The target was the Na+-translocating membrane potential-generating system MpsC domain-containing protein from Chloroflexota.

Target sequence: MTKKTRSEMEDEFSKAMIRFEKDYFGRGSVEARTYILHDMILVRLRGILTPAEQTLAESREGMLMVKDTRRQLFETARPHLVEMVRQITGARMISLHSDMSTSSGERIVVLIVDTNLSNPG

Starting nanobody, numbered sequentially along the chain: QVQLVESGGGLVQAGGSLRLSCAASGSFFGAPLAGWYRQAPGKQRELVAVITSTGSTYYADSVEGRSTISSDNAKNTVYLQLSSLKPEDTAVYYCNANVGFTSPRGLGADYWGQGTQVTVSS

Predicted structure:
């Protein structure tokens, strides 16, 4: 059994989240950065809007519609995120928090786990 | 693989109506966000209307009050009813859908149809 360093888990999580966005939301150019802070996995995703969504988000009503549909889609993908956390870190996901900005095309995801990942035992 | 096929375009006189259809093939089941966009010669592509899987709709100002978007999930089809057509509505109309998590075969794809020409004569 190979123990992963914090940096290895962060790198694996970034790659997994890029693939996740592509597989479930159809994104072409996604950048991900992951930070593990004790029992928190923070992921910053950029470039997550499709061309159609960028056009729709030019109005306030369209922006709210994009945010709402993205939130609904993200919740349906929650079981996949639970498994991703388990596979990469070995920890159990306790809670999931996310929001997106349509003006910047970014999503922030915070996953709370049951283990301090900064000091793997 | 999901394919979107538009139909219902054509030549119509100003003041007339058309109903555009966008049928999805493959394992497409209930796009979270689907809609219609159009592009006139020499212009940028613009939004016409969108609909969510829950039935919420949004319309561009240029067609507000003259268009209705709807969906039939049993037929994997999205419709755009255009009425009181004007020469300015002349464009190629494109269907768009993002199939996301609800269709594994839709991986990494923002799907567009090939377009259907709408021409409104004065």
């Amino acid at each position: 059994m190979t123990k992963k360093t914090r940096s290895e888990m962060e790198d694996e999580f970034s790659k997994a989240m890029i693939r996740f966005e592509k597989d479930y939301f159809g994104r072409g150019s996604v950048e991900a950065r992951t930070y593990i802070l004790h029992d928190m996995i923070l992921v910053r995703l950029r470039g997550i809007l499709t061309p159609a969504e960028q056009t729709l988000a030019e109005s306030r009503e369209g922006m709210l519609m994009v945010k709402d549909t993205r939130r609904q889609l993200f919740e349906t993908a929650r079981p996949h995120l639970v498994e991703m956390v388990r596979q990469i870190t070995g920890a159990r996901m306790i809670s999931l928090h996310s929001d997106m900005s349509t003006s910047s095309g970014e999503r922030i995801v915070v996953l709370i786990v049951d283990t301090n990942l900064s000091n793997p035992g | 693989q999901v394919q979107l096929v538009e139909s219902g375009g054509g030549l119509v006189q100003a003041g007339g109506s058309l109903r555009l259809s966008c049928a999805a093939s493959g394992s497409f089941f209930g796009a979270p966000l689907a809609g219609w966009y159009r592009q006139a010669p020499g212009k940028q592509r613009e939004l016409v209307a969108v609909i969510t899987s829950t039935g919420s709709t949004y319309y561009a100002d240029s067609v507000e009050g003259r268009s209705t978007i709807s969906s039939d999930n049993a037929k994997n089809t999205v419709y755009l009813q255009l009425s009181s057509l004007k020469p300015e509505d002349t464009a190629v109309y494109y269907c768009n859908a993002n199939v996301g998590f609800t269709s594994p075969r839709g991986l990494g794809a923002d799907y567009w149809g090939q377009g259907t020409q709408v021409t409104v004569s004065s």

All structures and effects on binding described here were computed, and none was measured.

The first candidate combined P32Q in the nanobody's CDR1 with F101Y and L107P in CDR3, and it ranked about level with the starting design. Neither could be placed reliably on the target, so there were no contacts to compare. The starting design remained the parent sequence.

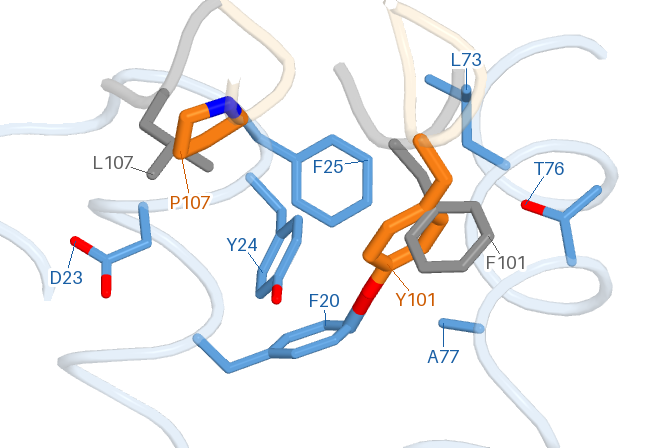
F101Y and L107P near target Asp23, Tyr24 and Phe25, with old side chains in gray, new ones in orange and target residues in blue. Each close-up shows one of several predicted models, with close polar atoms joined by dashes; some don't hold up in repeat predictions, and the text doesn't count them.

L33V in CDR1, together with G108I and D110N in CDR3, scored below the parent sequence. These substitutions shortened a hydrophobic side chain, put a branched one on a flexible glycine and removed a negative charge. The binding position stayed uncertain, leaving the decline unexplained.

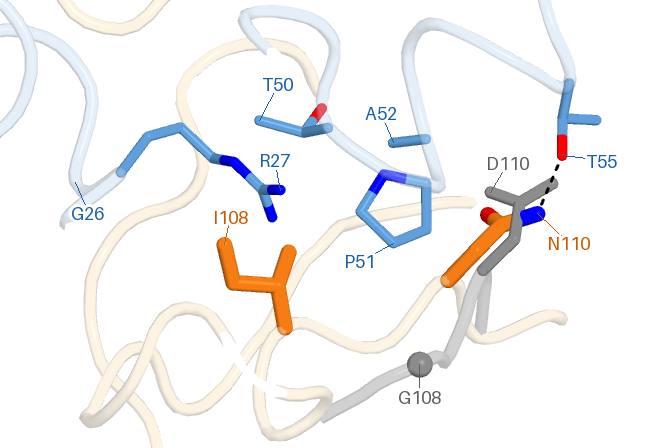
G108I and D110N near target Gly26, Thr50 and Ala52, with the old binder superposed on the new pose.

A candidate carrying T54N in CDR2 and A109Y and D110H in CDR3 was less likely to bind, by the model. It put two rings side by side in CDR3 and again gave up the charge of Asp110, but no dependable complex emerged to show which change mattered.

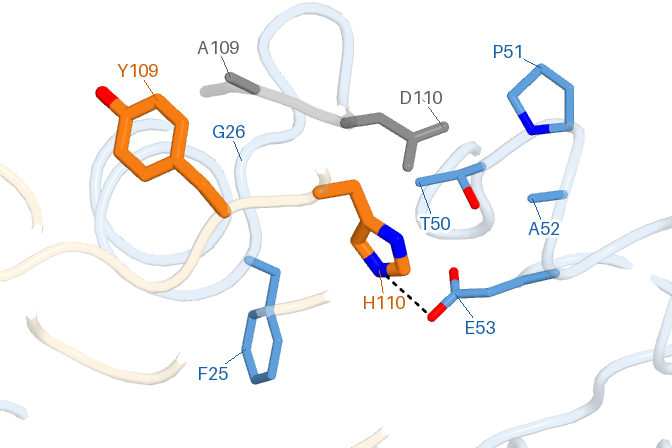
D110H and A109Y near target Phe25, Gly26, Thr50 and Glu53.

S56D in CDR2, with G100V and L107Y in CDR3, left the ranking essentially unchanged. The added charge and bulk did not settle the nanobody onto any one site, and the parent sequence was kept.

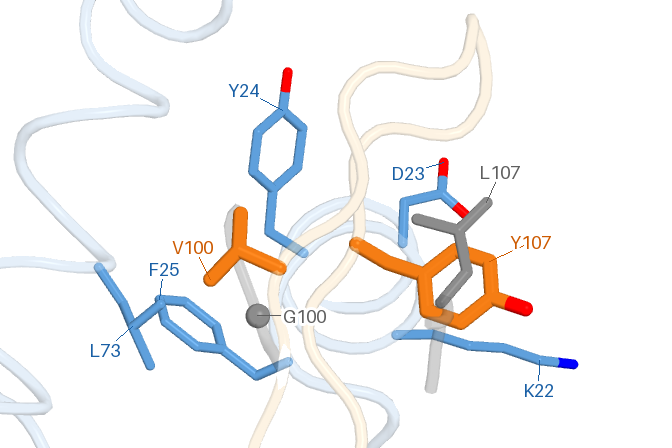
L107Y and G100V near target Asp23, Tyr24 and Leu73, with the old binder superposed on the new pose.

The set of L33F in CDR1 and L107F and D110H in CDR3 was computed to be unfavorable. Exchanging two leucines for aromatic rings produced no trustworthy interface. Like the earlier candidates that ranked lower, this one lacked Asp110, although that residue had never been changed alone.

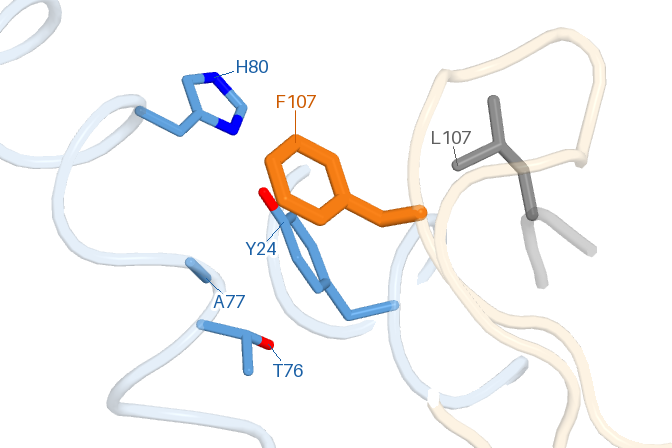
L107F near target Tyr24, Thr76 and His80, with the old binder superposed on the new pose.

With T54R and Y58L in CDR2 and F101R in CDR3, the nanobody was predicted to bind more tightly, and this candidate became the parent sequence. It also took up a defined position on the target. Binder Leu58 lay against Glu61 and Met65 on a target helix, where a compact hydrophobic side chain could plausibly cover the methionine and the nonpolar stem of the glutamate. Binder Arg101 rested on the ring of target Tyr24, a common partner for arginine. Binder Arg54 leaned on target Gln72 and hydrogen-bonded to it, at the price of sitting near the like charge of target Arg71. The gain could not be divided among the three substitutions.

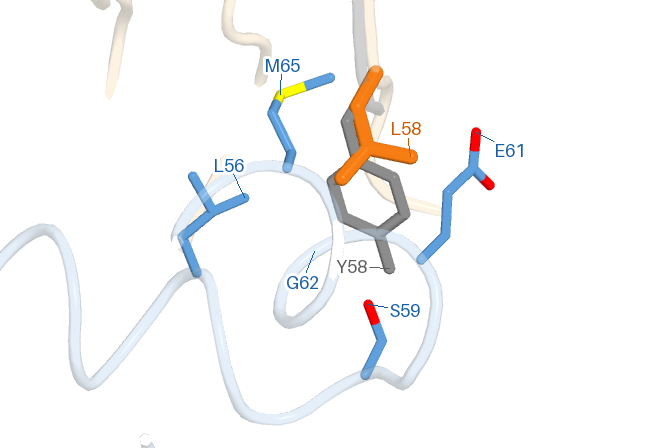
Y58L near target Leu56, Glu61 and Met65.

P32G in CDR1, L58Y in CDR2 and T102L in CDR3 gave a candidate that ranked lower. In the parent sequence, Pro32 had sat against target Leu73, Leu58 had covered target Glu61 and Met65, and Thr102 had made a backbone hydrogen bond with target Tyr24. The candidate no longer had a reliable placement. Glycine offered no side chain to Leu73, and the restored tyrosine may have fitted its helix less well than leucine.

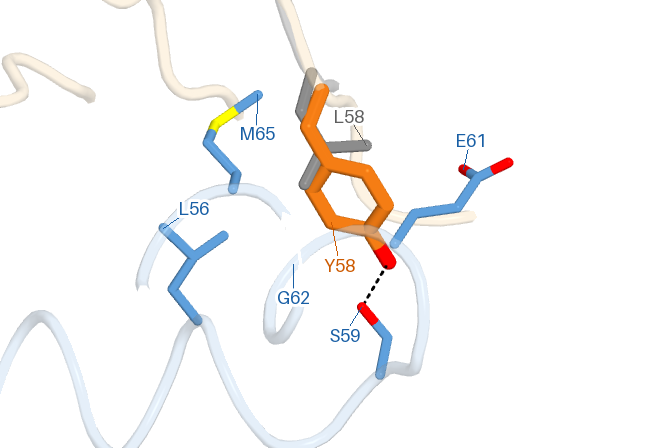
L58Y near target Leu56, Glu61 and Met65.

Combining L33F in CDR1 with R54E and L58F in CDR2 weakened predicted binding. Binder Leu33 had nestled against target Leu56 and Met65, next to the patch used by binder Leu58, and rigid rings at both positions may have crowded that surface. Glutamate at 54 might have been expected to suit target Arg71 better than arginine did, but the modelled complex became too uncertain to show any such pairing.

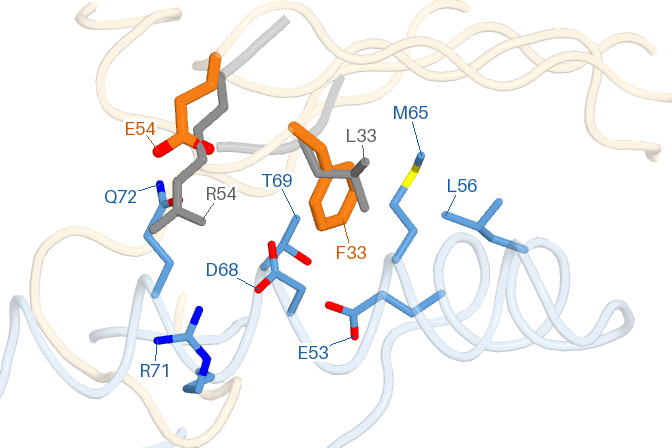
L33F and R54E near target Leu56, Met65, Arg71 and Gln72, with the variant superposed on the earlier pose.

The candidate with T57A in CDR2 and N96S and P104L in CDR3 scored far below the parent sequence. Binder Asn96 had lain against target Ala52, whereas Thr57 only grazed target Met65 and Pro104 only brushed target Asp23, Tyr24 and His80. Such modest contacts hardly explained the large drop or the loss of a defined pose. The threonine or proline may have been supporting the shape of its loop.

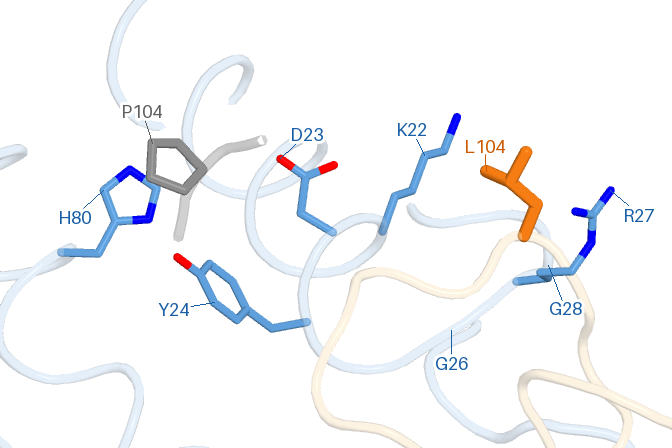
P104L near target Asp23, Tyr24 and His80, with the variant superposed on the earlier pose.

T57V in CDR2, plus G100P and D110Y in CDR3, made the nanobody less likely to bind, by the model. Binder Asp110 had sat against Thr50 in a target loop, and Gly100 had lightly touched target Tyr24 and Leu73. The new placement was doubtful. Proline could have restricted the CDR3 backbone, while tyrosine put a large ring where a short polar group had been.

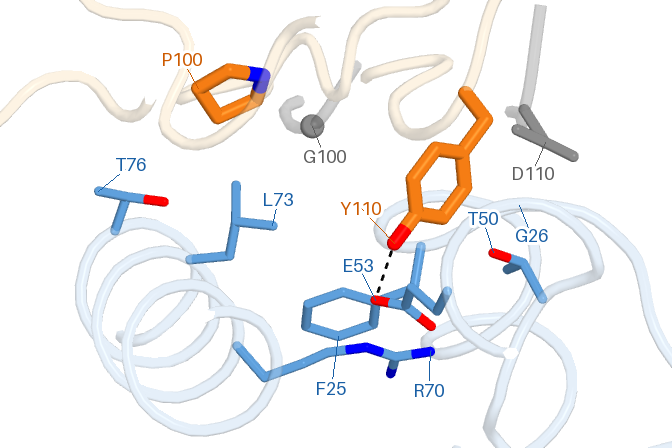
D110Y and G100P near target Phe25, Thr50 and Leu73.

S53G and L58R in CDR2, with G108K in CDR3, were computed to be unfavorable as a group. In the parent sequence, Ser53 had just reached target Gln72, and Gly108 had shared a backbone-to-backbone hydrogen bond with target Asp23. Arginine at 58 and lysine at 108 offered charges opposite to those of target Glu61 and Asp23, yet no credible complex formed. A close fit at these sites may have mattered more than matching charge.

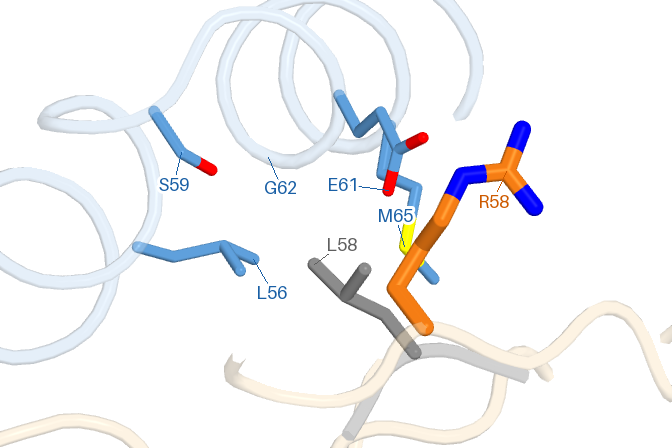
L58R near target Leu56, Glu61 and Met65.

For L58I in CDR2 with A109R and D110I in CDR3, the model predicted much weaker binding. The parent's contacts, from Leu58 to target Glu61 and Met65 and from Asp110 to target Thr50, could no longer be established. Binder Ala109 had skimmed target Gly26, where there may have been little room for arginine. Isoleucine branches closer to the backbone than leucine, but its share of the loss could not be separated from that of the CDR3 changes.

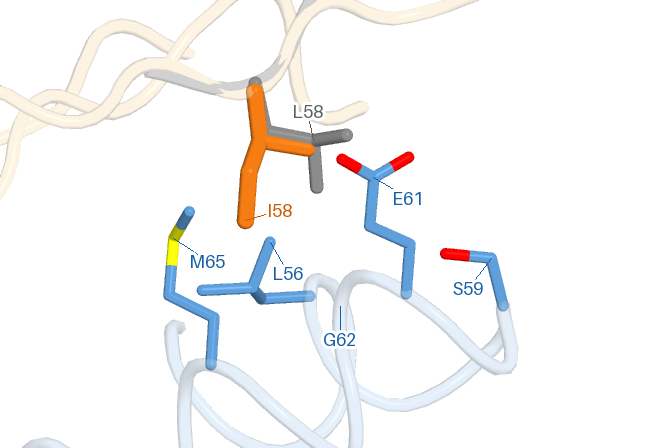
L58I near target Leu56, Glu61 and Met65, with the variant superposed on the earlier pose.

P32A in CDR1, along with N98F and A109G in CDR3, ranked higher, and all three passed into the new parent sequence. Binder Asn98 had hydrogen-bonded to target Glu53. Phenylalanine gave up that bond and settled against target Phe25, Arg70 and Leu73, whose ring, long stem and aliphatic side chain suit an aromatic partner. This was the clearest structural change and a plausible, though not isolated, source of the gain. Binder Ala32 preserved the contact with target Leu73, and Gly109 lightly touched target Phe25 as well as Gly26. Elsewhere, binder Thr52 lost its packing against target Thr69.

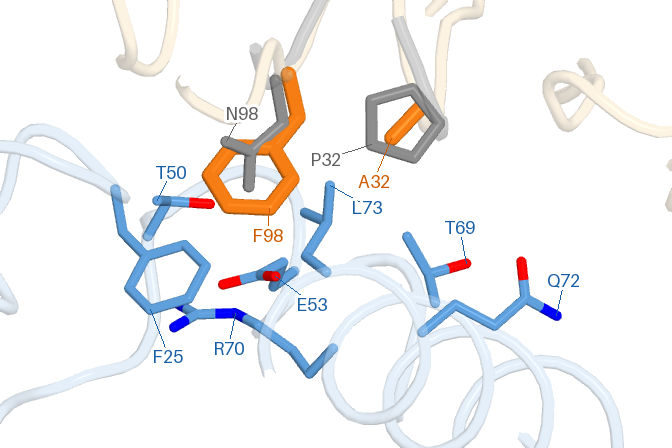
N98F and P32A near target Phe25, Glu53, Arg70 and Leu73.

A candidate with T57L in CDR2 and G109V and D110H in CDR3 was far less likely to bind, by the model, and its position on the target was unresolved. Binder Thr57 had made only glancing contact with target Met65. Valine added bulk where Gly109 had passed target Phe25 and Gly26, and histidine replaced the aspartate beside target Thr50. This stretch of CDR3 appeared to tolerate larger side chains poorly.

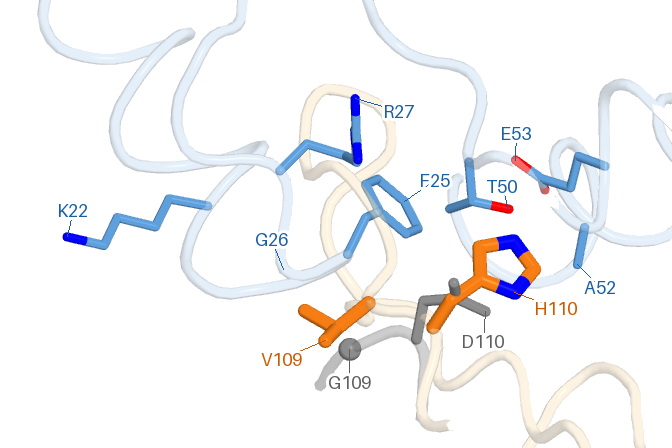
D110H and G109V near target Phe25, Gly26 and Thr50, with the variant superposed on the earlier pose.

T57V and L58N in CDR2, joined by G108E in CDR3, ranked far lower, with no convincing placement. Asparagine put a polar amide where binder Leu58 had covered target Met65 and Glu61. Binder Gly108 had by then been running lightly along target Asp23 through Gly26, so glutamate may have brought both crowding and repulsion from Asp23. The faint contact of binder Thr57 with target Met65 again explained little.

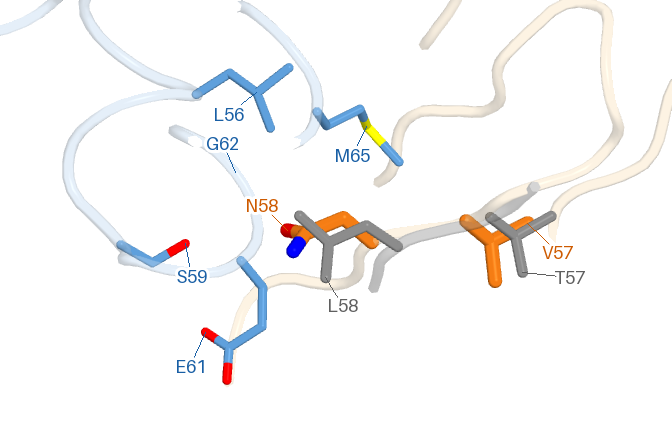
L58N and T57V near target Leu56, Glu61 and Met65.

F29S and L33R in CDR1, with S56K in CDR2, scored above the parent sequence and were carried forward. Binder Leu33 had rested on target Leu56 and Met65. Arginine instead lay along target Glu53, formed a salt bridge with it and hydrogen-bonded to target Thr69. It thus supplied a charged partner to the glutamate that N98F had left without its hydrogen bond, which may have helped. Binder Lys56 packed against target Met65, which serine had only grazed, while position 29 had no steady contact before or after. Nearby, binder Ala32 and Thr52 gained contact with target Thr69, and binder Ser53 gained a hydrogen bond to target Gln72 as Arg54 stopped leaning on that residue.

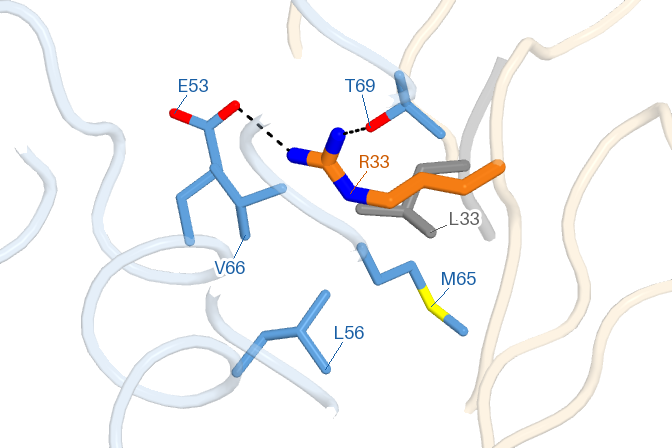
L33R near target Glu53, Leu56, Met65 and Thr69.

That candidate was the best overall. It ranked far higher than the starting design, with a moderately confident predicted interface, and carried F29S, P32A, L33R, T54R, S56K, Y58L, N98F, F101R and A109G.

Final sequence: QVQLVESGGGLVQAGGSLRLSCAASGSFSGAARAGWYRQAPGKQRELVAVITSRGKTLYADSVEGRSTISSDNAKNTVYLQLSSLKPEDTAVYYCNAFVGRTSPRGLGGDYWGQGTQVTVSS

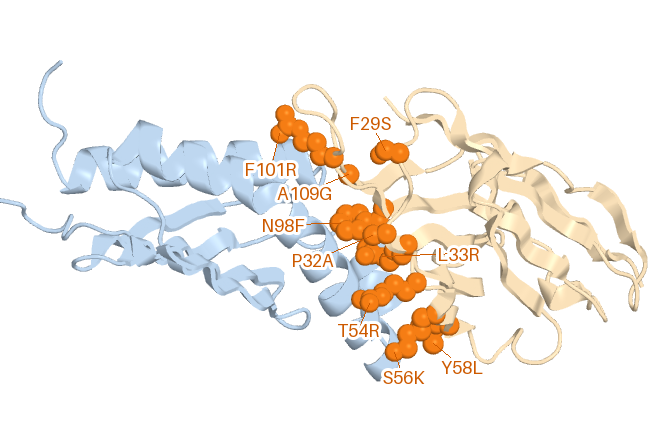
The whole final complex, with the target in pale blue, the binder in pale orange and side chains that differ from the start as orange spheres.

The predictions favored a binder that covered the target's helical surface with nonpolar contacts and met its polar groups at specific points. Target Leu56 and Met65 were covered by binder Leu47, Val50, Thr52, Lys56 and Leu58. Leucine was the preferred residue at 58, where candidates with tyrosine, phenylalanine, isoleucine, arginine or asparagine all ranked lower. The model also favored an aromatic ring at binder position 98 for target Phe25, Arg70 and Leu73, a small alanine at 32 for Thr69 and Leu73, and arginine at 101 for Tyr24. The preferred polar partners were binder Arg33 for target Glu53 and Thr69, and binder Ser53 for target Gln72. In the framework, Tyr37 and Trp112 lay against target Ala52, with Tyr37 also bonding to its backbone.

In CDR3, the predictions favored binder Leu107 beside target Asp23, glycines at 108 and 109 with the Gly108 backbone bonded to Asp23, and Asp110 hydrogen-bonded to target Thr50. They argued against bulk at 108 or 109 and against replacing Asp110 or Thr57, although the contacts did not account for the threonine's apparent importance. Since every substitution came with others, these preferences rested on patterns across candidates rather than on tests of single residues.